Scientist: The target is ClpS, the ATP-dependent Clp protease adapter protein from Bacteroidales, possibly just one domain of it. The site is a mostly helical surface, and the binder is a 65-residue minibinder.

Target sequence: MATLGEKKGKSKGKSLGFEIPENDTEEMVDVVFFNDDVTTVEFVIKVLMTVFFLPKEKAVKLTFKVDEEGSAVAGTYTIDIAKSKKALADRMARAENFPLRIELYSHN

Starting binder: ESELARAYRDFVAVVASRPGSPQAARDYRVLKAMVEFMRRNGLLGNPVIPRIVIDQLRKRAARLQ

Computed backbone of the complex, before any changes:
Amino acid sequence: MATLGEKKGKSKGKSLGFEIPENDTEEMVDVVFFNDDVTTVEFVIKVLMTVFFLPKEKAVKLTFKVDEEGSAVAGTYTIDIAKSKKALADRMARAENFPLRIELYSHN
Amino acid sequence: ESELARAYRDFVAVVASRPGSPQAARDYRVLKAMVEFMRRNGLLGNPVIPRIVIDQLRKRAARLQ
């Protein structure tokens, strides 16, 4: 039972008396896309829409930002969620032989 | 002629005036691909995306000159 949007999220402990630390789900990371000369704009837009759930207009704008600025933040998530999204996007890129680079950075 | 078509034509003319420029070649590749993406996905009538692309075409054309 996870409640998204709570300040200082809390986790319920297991019946064995061990507790999940309250603040480990509050650490946020940025998922950053980096520009390259091979990955197509259509593929980047597809990943942003299907993995990061951006509306198509934001996906187009972000794709331009990655190209123009060298990188851009696709979203900010807890580290577990960010790792899951990166892993899926990496698998999609590898399946198409795209060198798309996605990295996680502390949001602080 | 639509605003998008004019912006694209003007951008391409700037790229053509810079033979051998790696930046112009990269910009051309990206913007051509985005316009083709718009055509393929029926986005020429989208209320937002053509403006985004027009602004990009104009910004990049200006920087290449």

What does the site offer?

Colleague: Target V41, I45, V60 and F64 form a nonpolar patch among charged residues, including E42, K56, E57, D67 and E68. The binder faces it with helices 2 and 3. All structures and binding effects here are computed, not measured.

Scientist: The first step is R63→Y in binder helix 3, where arginine packs against target E68 and forms a salt bridge. What happens?

Colleague: It ranks worse than the start and is dropped. No reliable pose emerges, so the lost charge pairing is only a possible cause.

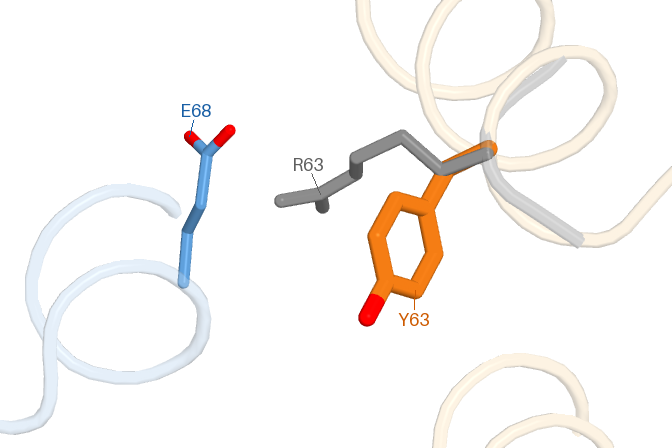
R63→Y overlaid on the earlier pose near target E68, with the old side chain gray, the new orange and target residues blue. The close-ups each come from a single predicted structure, whose polar contacts are dashed; a bond that most other predictions lack is treated as absent in the text.

Scientist: What about I52→S, Q56→E and R63→M together? I52 touches target K61 and F64, Q56 touches target F64 and hydrogen-bonds to E68, and R63 pairs with that same glutamate.

Colleague: Predicted affinity is lower, and the binder's placement is uncertain. The new glutamate might repel target E68, but the changes cannot be separated.

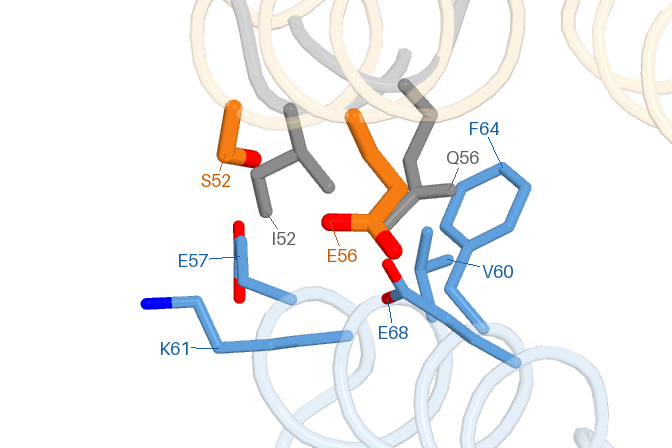
Q56→E and I52→S overlaid on the earlier pose, near target K61, F64 and E68.

Scientist: And Q56→T alone, replacing that partner of target F64 and E68?

Colleague: It is inferior by the score. The pose is unresolved, though threonine may be too short to reach target E68, and its branching suits helices poorly.

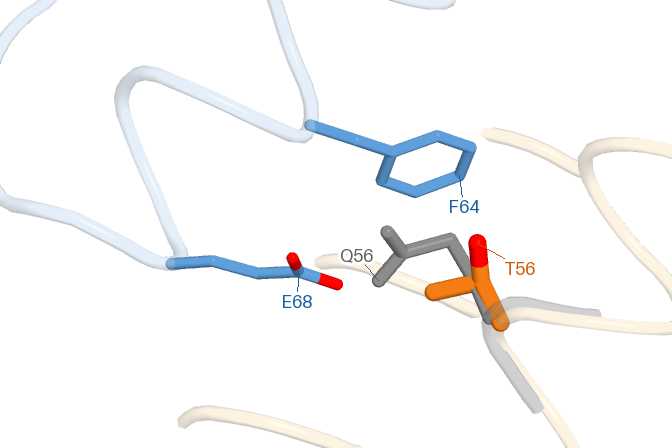
Q56→T with target F64 and E68.

Scientist: In helix 2, binder F37 rests against target E42 and I45. How does F37→K fare?

Colleague: It is computed to be unfavorable, with no dependable pose. A charged side chain is probably poor cover for nonpolar target I45.

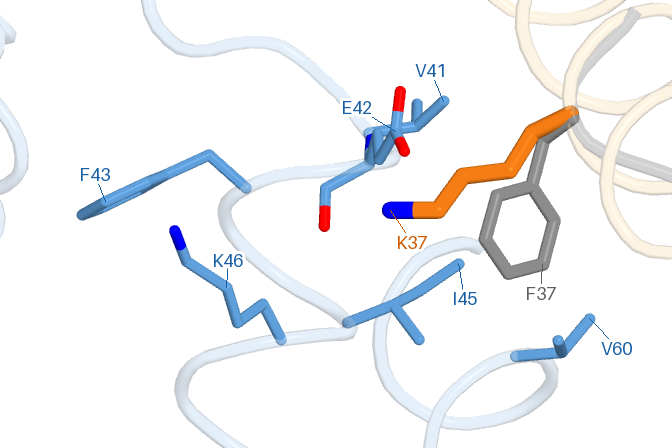
F37→K overlaid on the earlier pose, near target V41, E42 and I45.

Scientist: Next come R29→Y, M34→Q and F37→W. R29 grazes target D37, M34 nestles among target V41, I45, V60, T63 and F64, and F37 meets target E42 and I45.

Colleague: The combination ranks worse and cannot be placed reliably. Polar glutamine amid the nonpolar patch is a plausible cause, though not an isolated one.

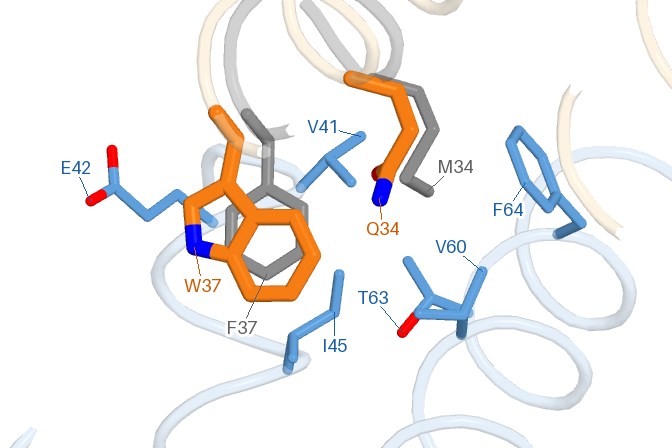
M34→Q and F37→W with target V41, E42, I45, V60 and F64.

Scientist: What of F37→G, I52→T and Q56→L? The old residues contact target E42 and I45, K61 and F64, and F64 and E68, respectively.

Colleague: Predicted affinity is lower, so the start remains the best design so far. The geometry is uncertain, but glycine offers no side chain for packing, and leucine cannot replace glutamine's hydrogen bond. Either might contribute.

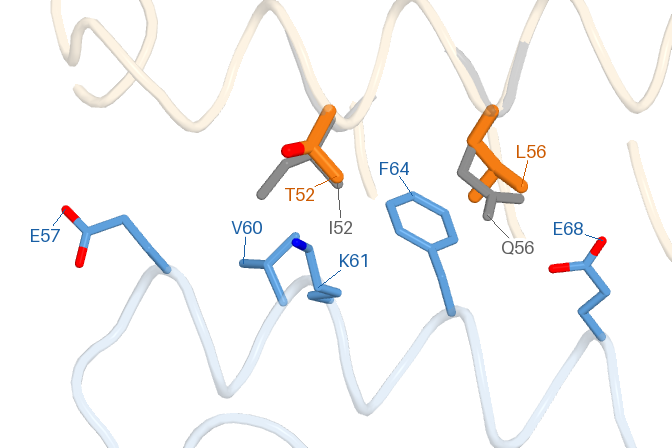
I52→T and Q56→L overlaid on the earlier pose, near target K61, F64 and E68.

Scientist: Now take S21→D in a loop, with L31→M and K32→R in helix 2. L31 lies against target F64, while the others have no lasting target contact.

Colleague: This ranks far better, and all three changes carry forward. M31 still touches target F64, and D21 and R32 make no consistent contact, so the contacts do not explain the gain.

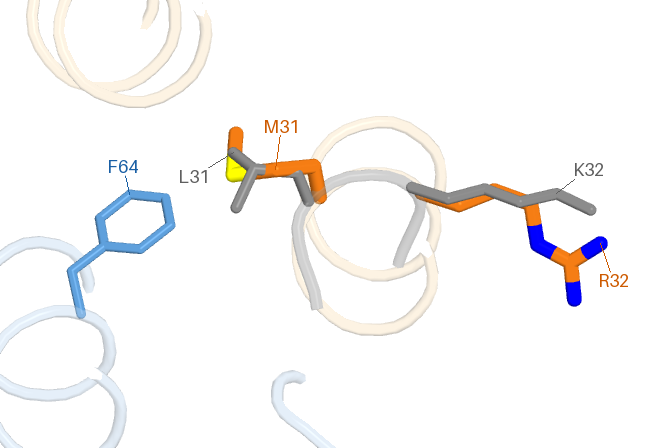
L31→M and K32→R with target F64.

Scientist: On that design, how about I49→K, I52→Y and R63→M? I49 sits against target K56, E57 and V60, I52 against target K61 and F64, and R63 now only brushes target E68.

Colleague: It is far inferior by the score and is discarded. No trustworthy pose results. Lysine beside target K56 and V60, or crowding by tyrosine, could be responsible.

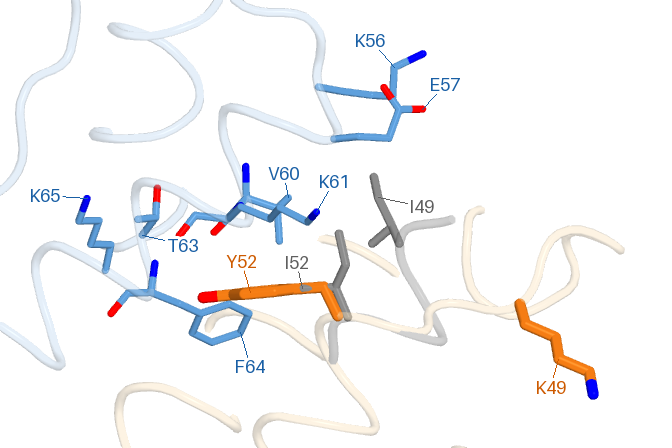
I52→Y and I49→K overlaid on the earlier pose, near target K56, V60, K61 and F64.

Scientist: What does F37→Y do, where the ring lies on target E42 and I45?

Colleague: Predicted affinity is much higher, making this the best design so far. Y37 keeps the same partners. Tyrosine may suit a boundary between nonpolar and charged surface, but no new hydrogen bond appears to explain so large a gain.

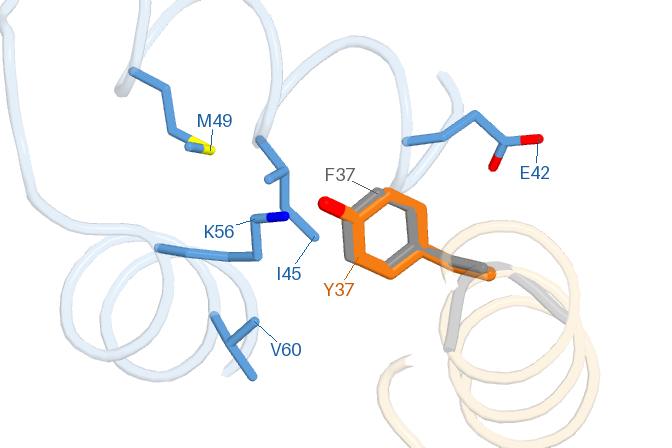
F37→Y with target E42, I45 and M49.

Scientist: Then come D10→N, A33→G and Y37→L. D10, in helix 1, has no stable target contact, A33 skims target V41, and Y37 covers target E42 and I45.

Colleague: The rank is about the same, so none is kept. L37 holds both partners, N10 and G33 behave like their predecessors, and binder M34 loses target T63. Leucine may supply enough nonpolar packing in this combination.

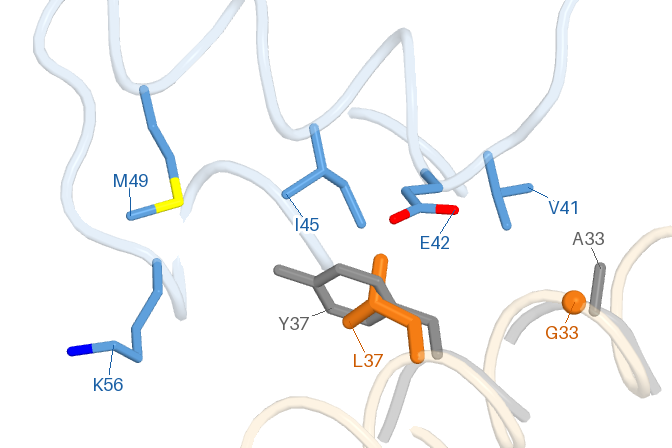
Y37→L and A33→G with target V41, E42 and I45.

Scientist: And Y37→H, R40→K and Q56→F? Y37 touches target E42 and I45, R40 forms a salt bridge with target E42, and Q56 engages target F64 and E68.

Colleague: That is computed to be strongly unfavorable. H37 retains only target I45, K40 hardly reaches target E42, and F56 keeps target F64 without the bond to E68. Binder A33 gains packing on target V41, but weaker pairing with both glutamates probably outweighs it.

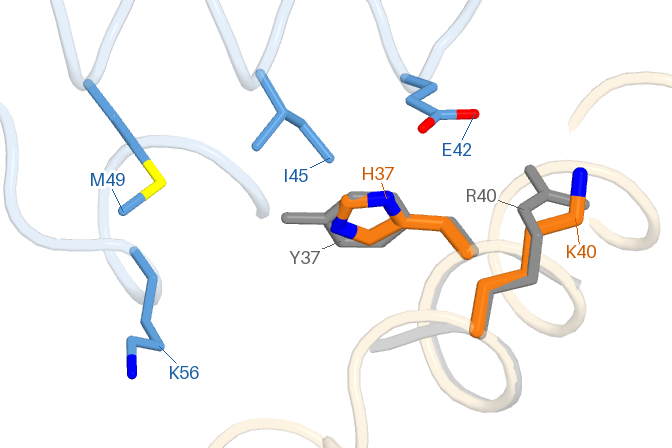
Y37→H and R40→K with target E42 and I45.

Scientist: Binder M31 touches target F64. What if M31→L restores the original residue?

Colleague: Predicted affinity is essentially unchanged, and methionine stays. Leucine makes the same contact. This hints that the earlier gain owes something to D21 or R32, although the background now differs.

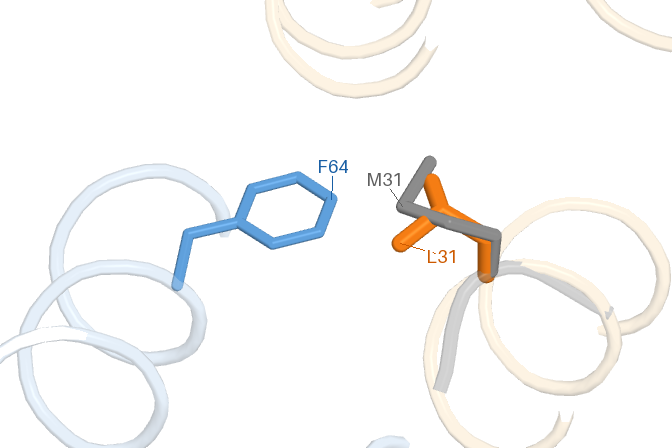
M31→L with target F64.

Scientist: Suppose M31→L comes with Y37→F and L43→D. M31 meets target F64, Y37 meets target E42 and I45, and loop residue L43 leans on target K56.

Colleague: It is level by the score and is not adopted. L31 and F37 keep those contacts, D43 adds a salt bridge to target K56, and binder I49 loses target V60. The bridge might offset giving up tyrosine, but that is not tested separately.

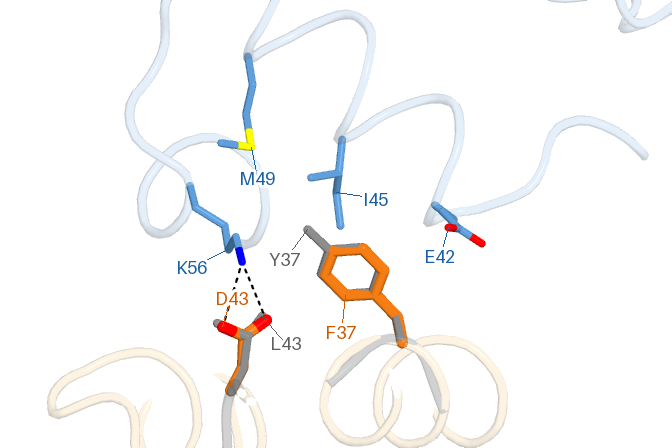
Y37→F and L43→D with target E42, I45 and K56.

Scientist: How do R26→K, M34→V and Q56→Y fare? R26 lightly touches target D37, M34 sits in the nonpolar patch, and Q56 contacts target F64 and E68.

Colleague: They rank far worse, leaving no credible pose. Valine may underfill methionine's place, and tyrosine may not reproduce glutamine's hydrogen bond, though neither can be singled out.

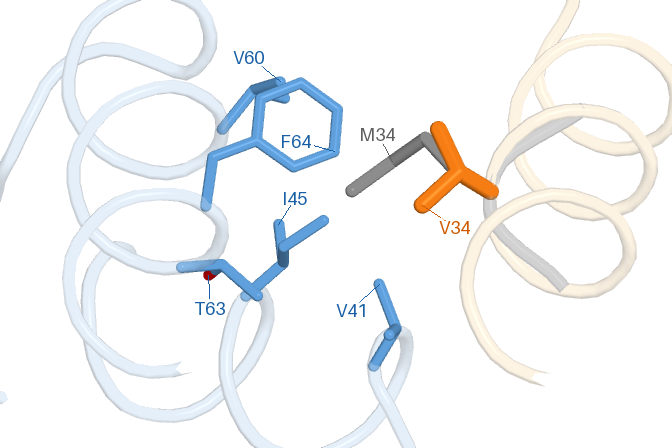
M34→V with target V41, I45, V60, T63 and F64.

Scientist: In the binder's loop, N46 hydrogen-bonds to target E57. What about N46→Q?

Colleague: It is computed to be roughly neutral, so asparagine stays. Q46 has no persistent target contact, while binder A33 settles against target V41. The loop's hydrogen bond seems to contribute little.

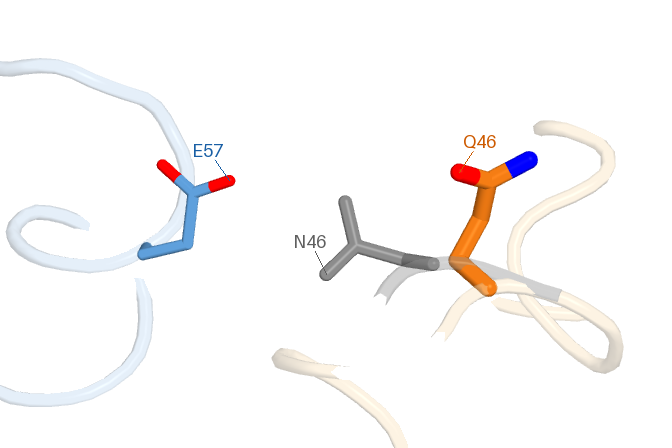
N46→Q with target E57.

Scientist: And A33→S, where alanine just grazes target V41?

Colleague: It ranks about equally and is left out. Serine's contact is just as faint, suggesting a tolerant edge position. Binder N46 also loses its bond to target E57.

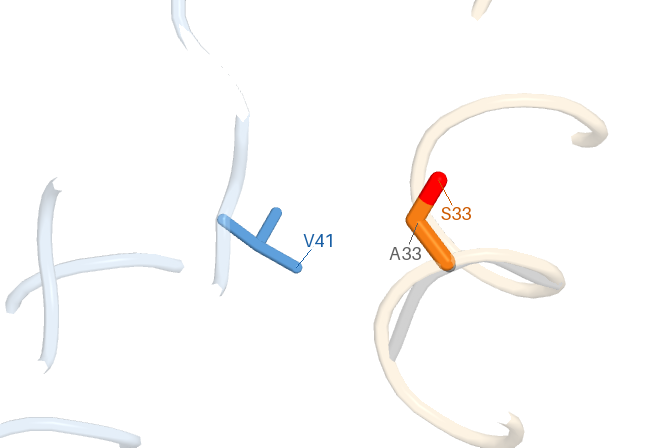
A33→S with target V41.

Scientist: In helix 3, R60 forms a salt bridge with target D67. What follows from R60→H?

Colleague: Predicted affinity is lower, so arginine stays. H60 rests on target E68 instead. Shorter and mostly uncharged, histidine probably cannot make up for the lost bridge.

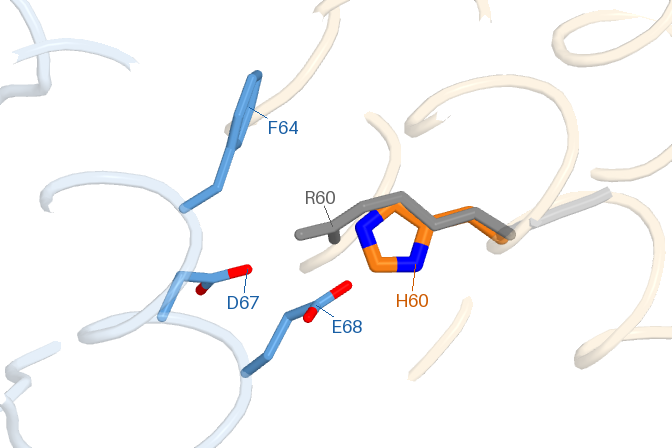
R60→H with target F64, D67 and E68.

Scientist: What about I52→A alone, where isoleucine contacts target K61 and F64?

Colleague: It is comparable by the score and is not kept. Alanine scarcely reaches either partner, so this packing seems dispensable. The earlier losses involving position 52 may stem from the accompanying changes or from those particular replacements.

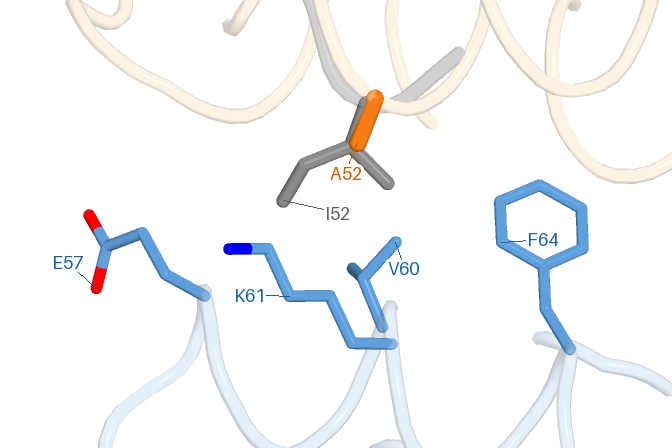
I52→A with target K61 and F64.

Scientist: In helix 2, V30 lies against target F64 and D67. And V30→I?

Colleague: Predicted affinity hardly moves, and valine stays. I30 keeps both partners, and both it and binder A33 now pack against target V41. Extra contact there apparently adds little.

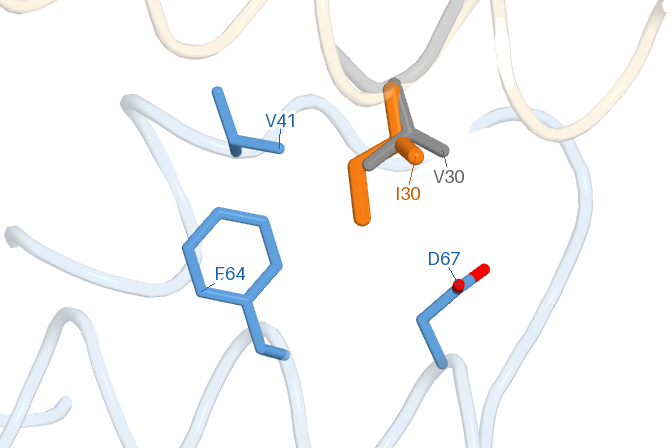
V30→I with target V41, F64 and D67.

Scientist: Which design is best overall?

Colleague: The one carrying S21→D, L31→M, K32→R and F37→Y. It ranks far better than the start, and its interface is predicted with confidence.

Final binder: ESELARAYRDFVAVVASRPGDPQAARDYRVMRAMVEYMRRNGLLGNPVIPRIVIDQLRKRAARLQ

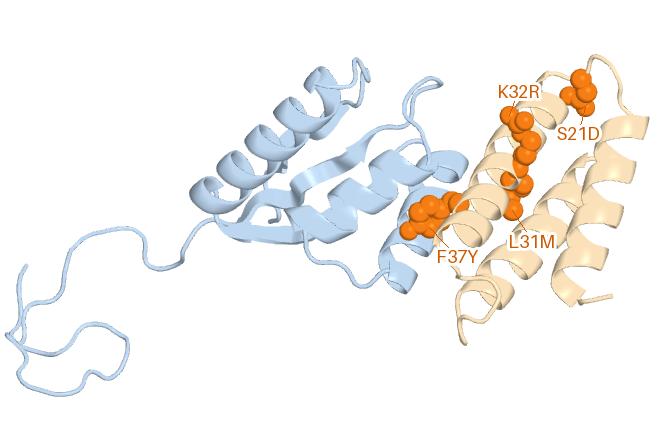
The final complex, with the target pale blue, the binder pale orange and side chains that differ from the start as orange spheres.

Scientist: So what does this target want from a binder?

Colleague: The predictions favor a nonpolar center with polar partners around it. Binder M34 spans the central patch, V30 and methionine or leucine at 31 cover target F64, and I49 lies against target V60. At binder position 37, beside target E42 and I45, tyrosine is favored over phenylalanine as a single change, although leucine or phenylalanine holds level in certain combinations.

Around that center, they favor long side chains that pair with the target's acids: binder R40 with target E42, Q56 with target E68, and R60 with target D67. The final model also pairs binder R29 with target D37 and K59 with target E68. Binder D21 and R32 are worth retaining, though their role is unexplained, while positions 33, 46 and 52 tolerate at least some substitution.

The predictions argue against lysine at 37, threonine at 56, histidine at 60 and tyrosine at 63. Smaller or polar residues at 34 and lysine at 49 also look risky, but that evidence comes only from combined changes.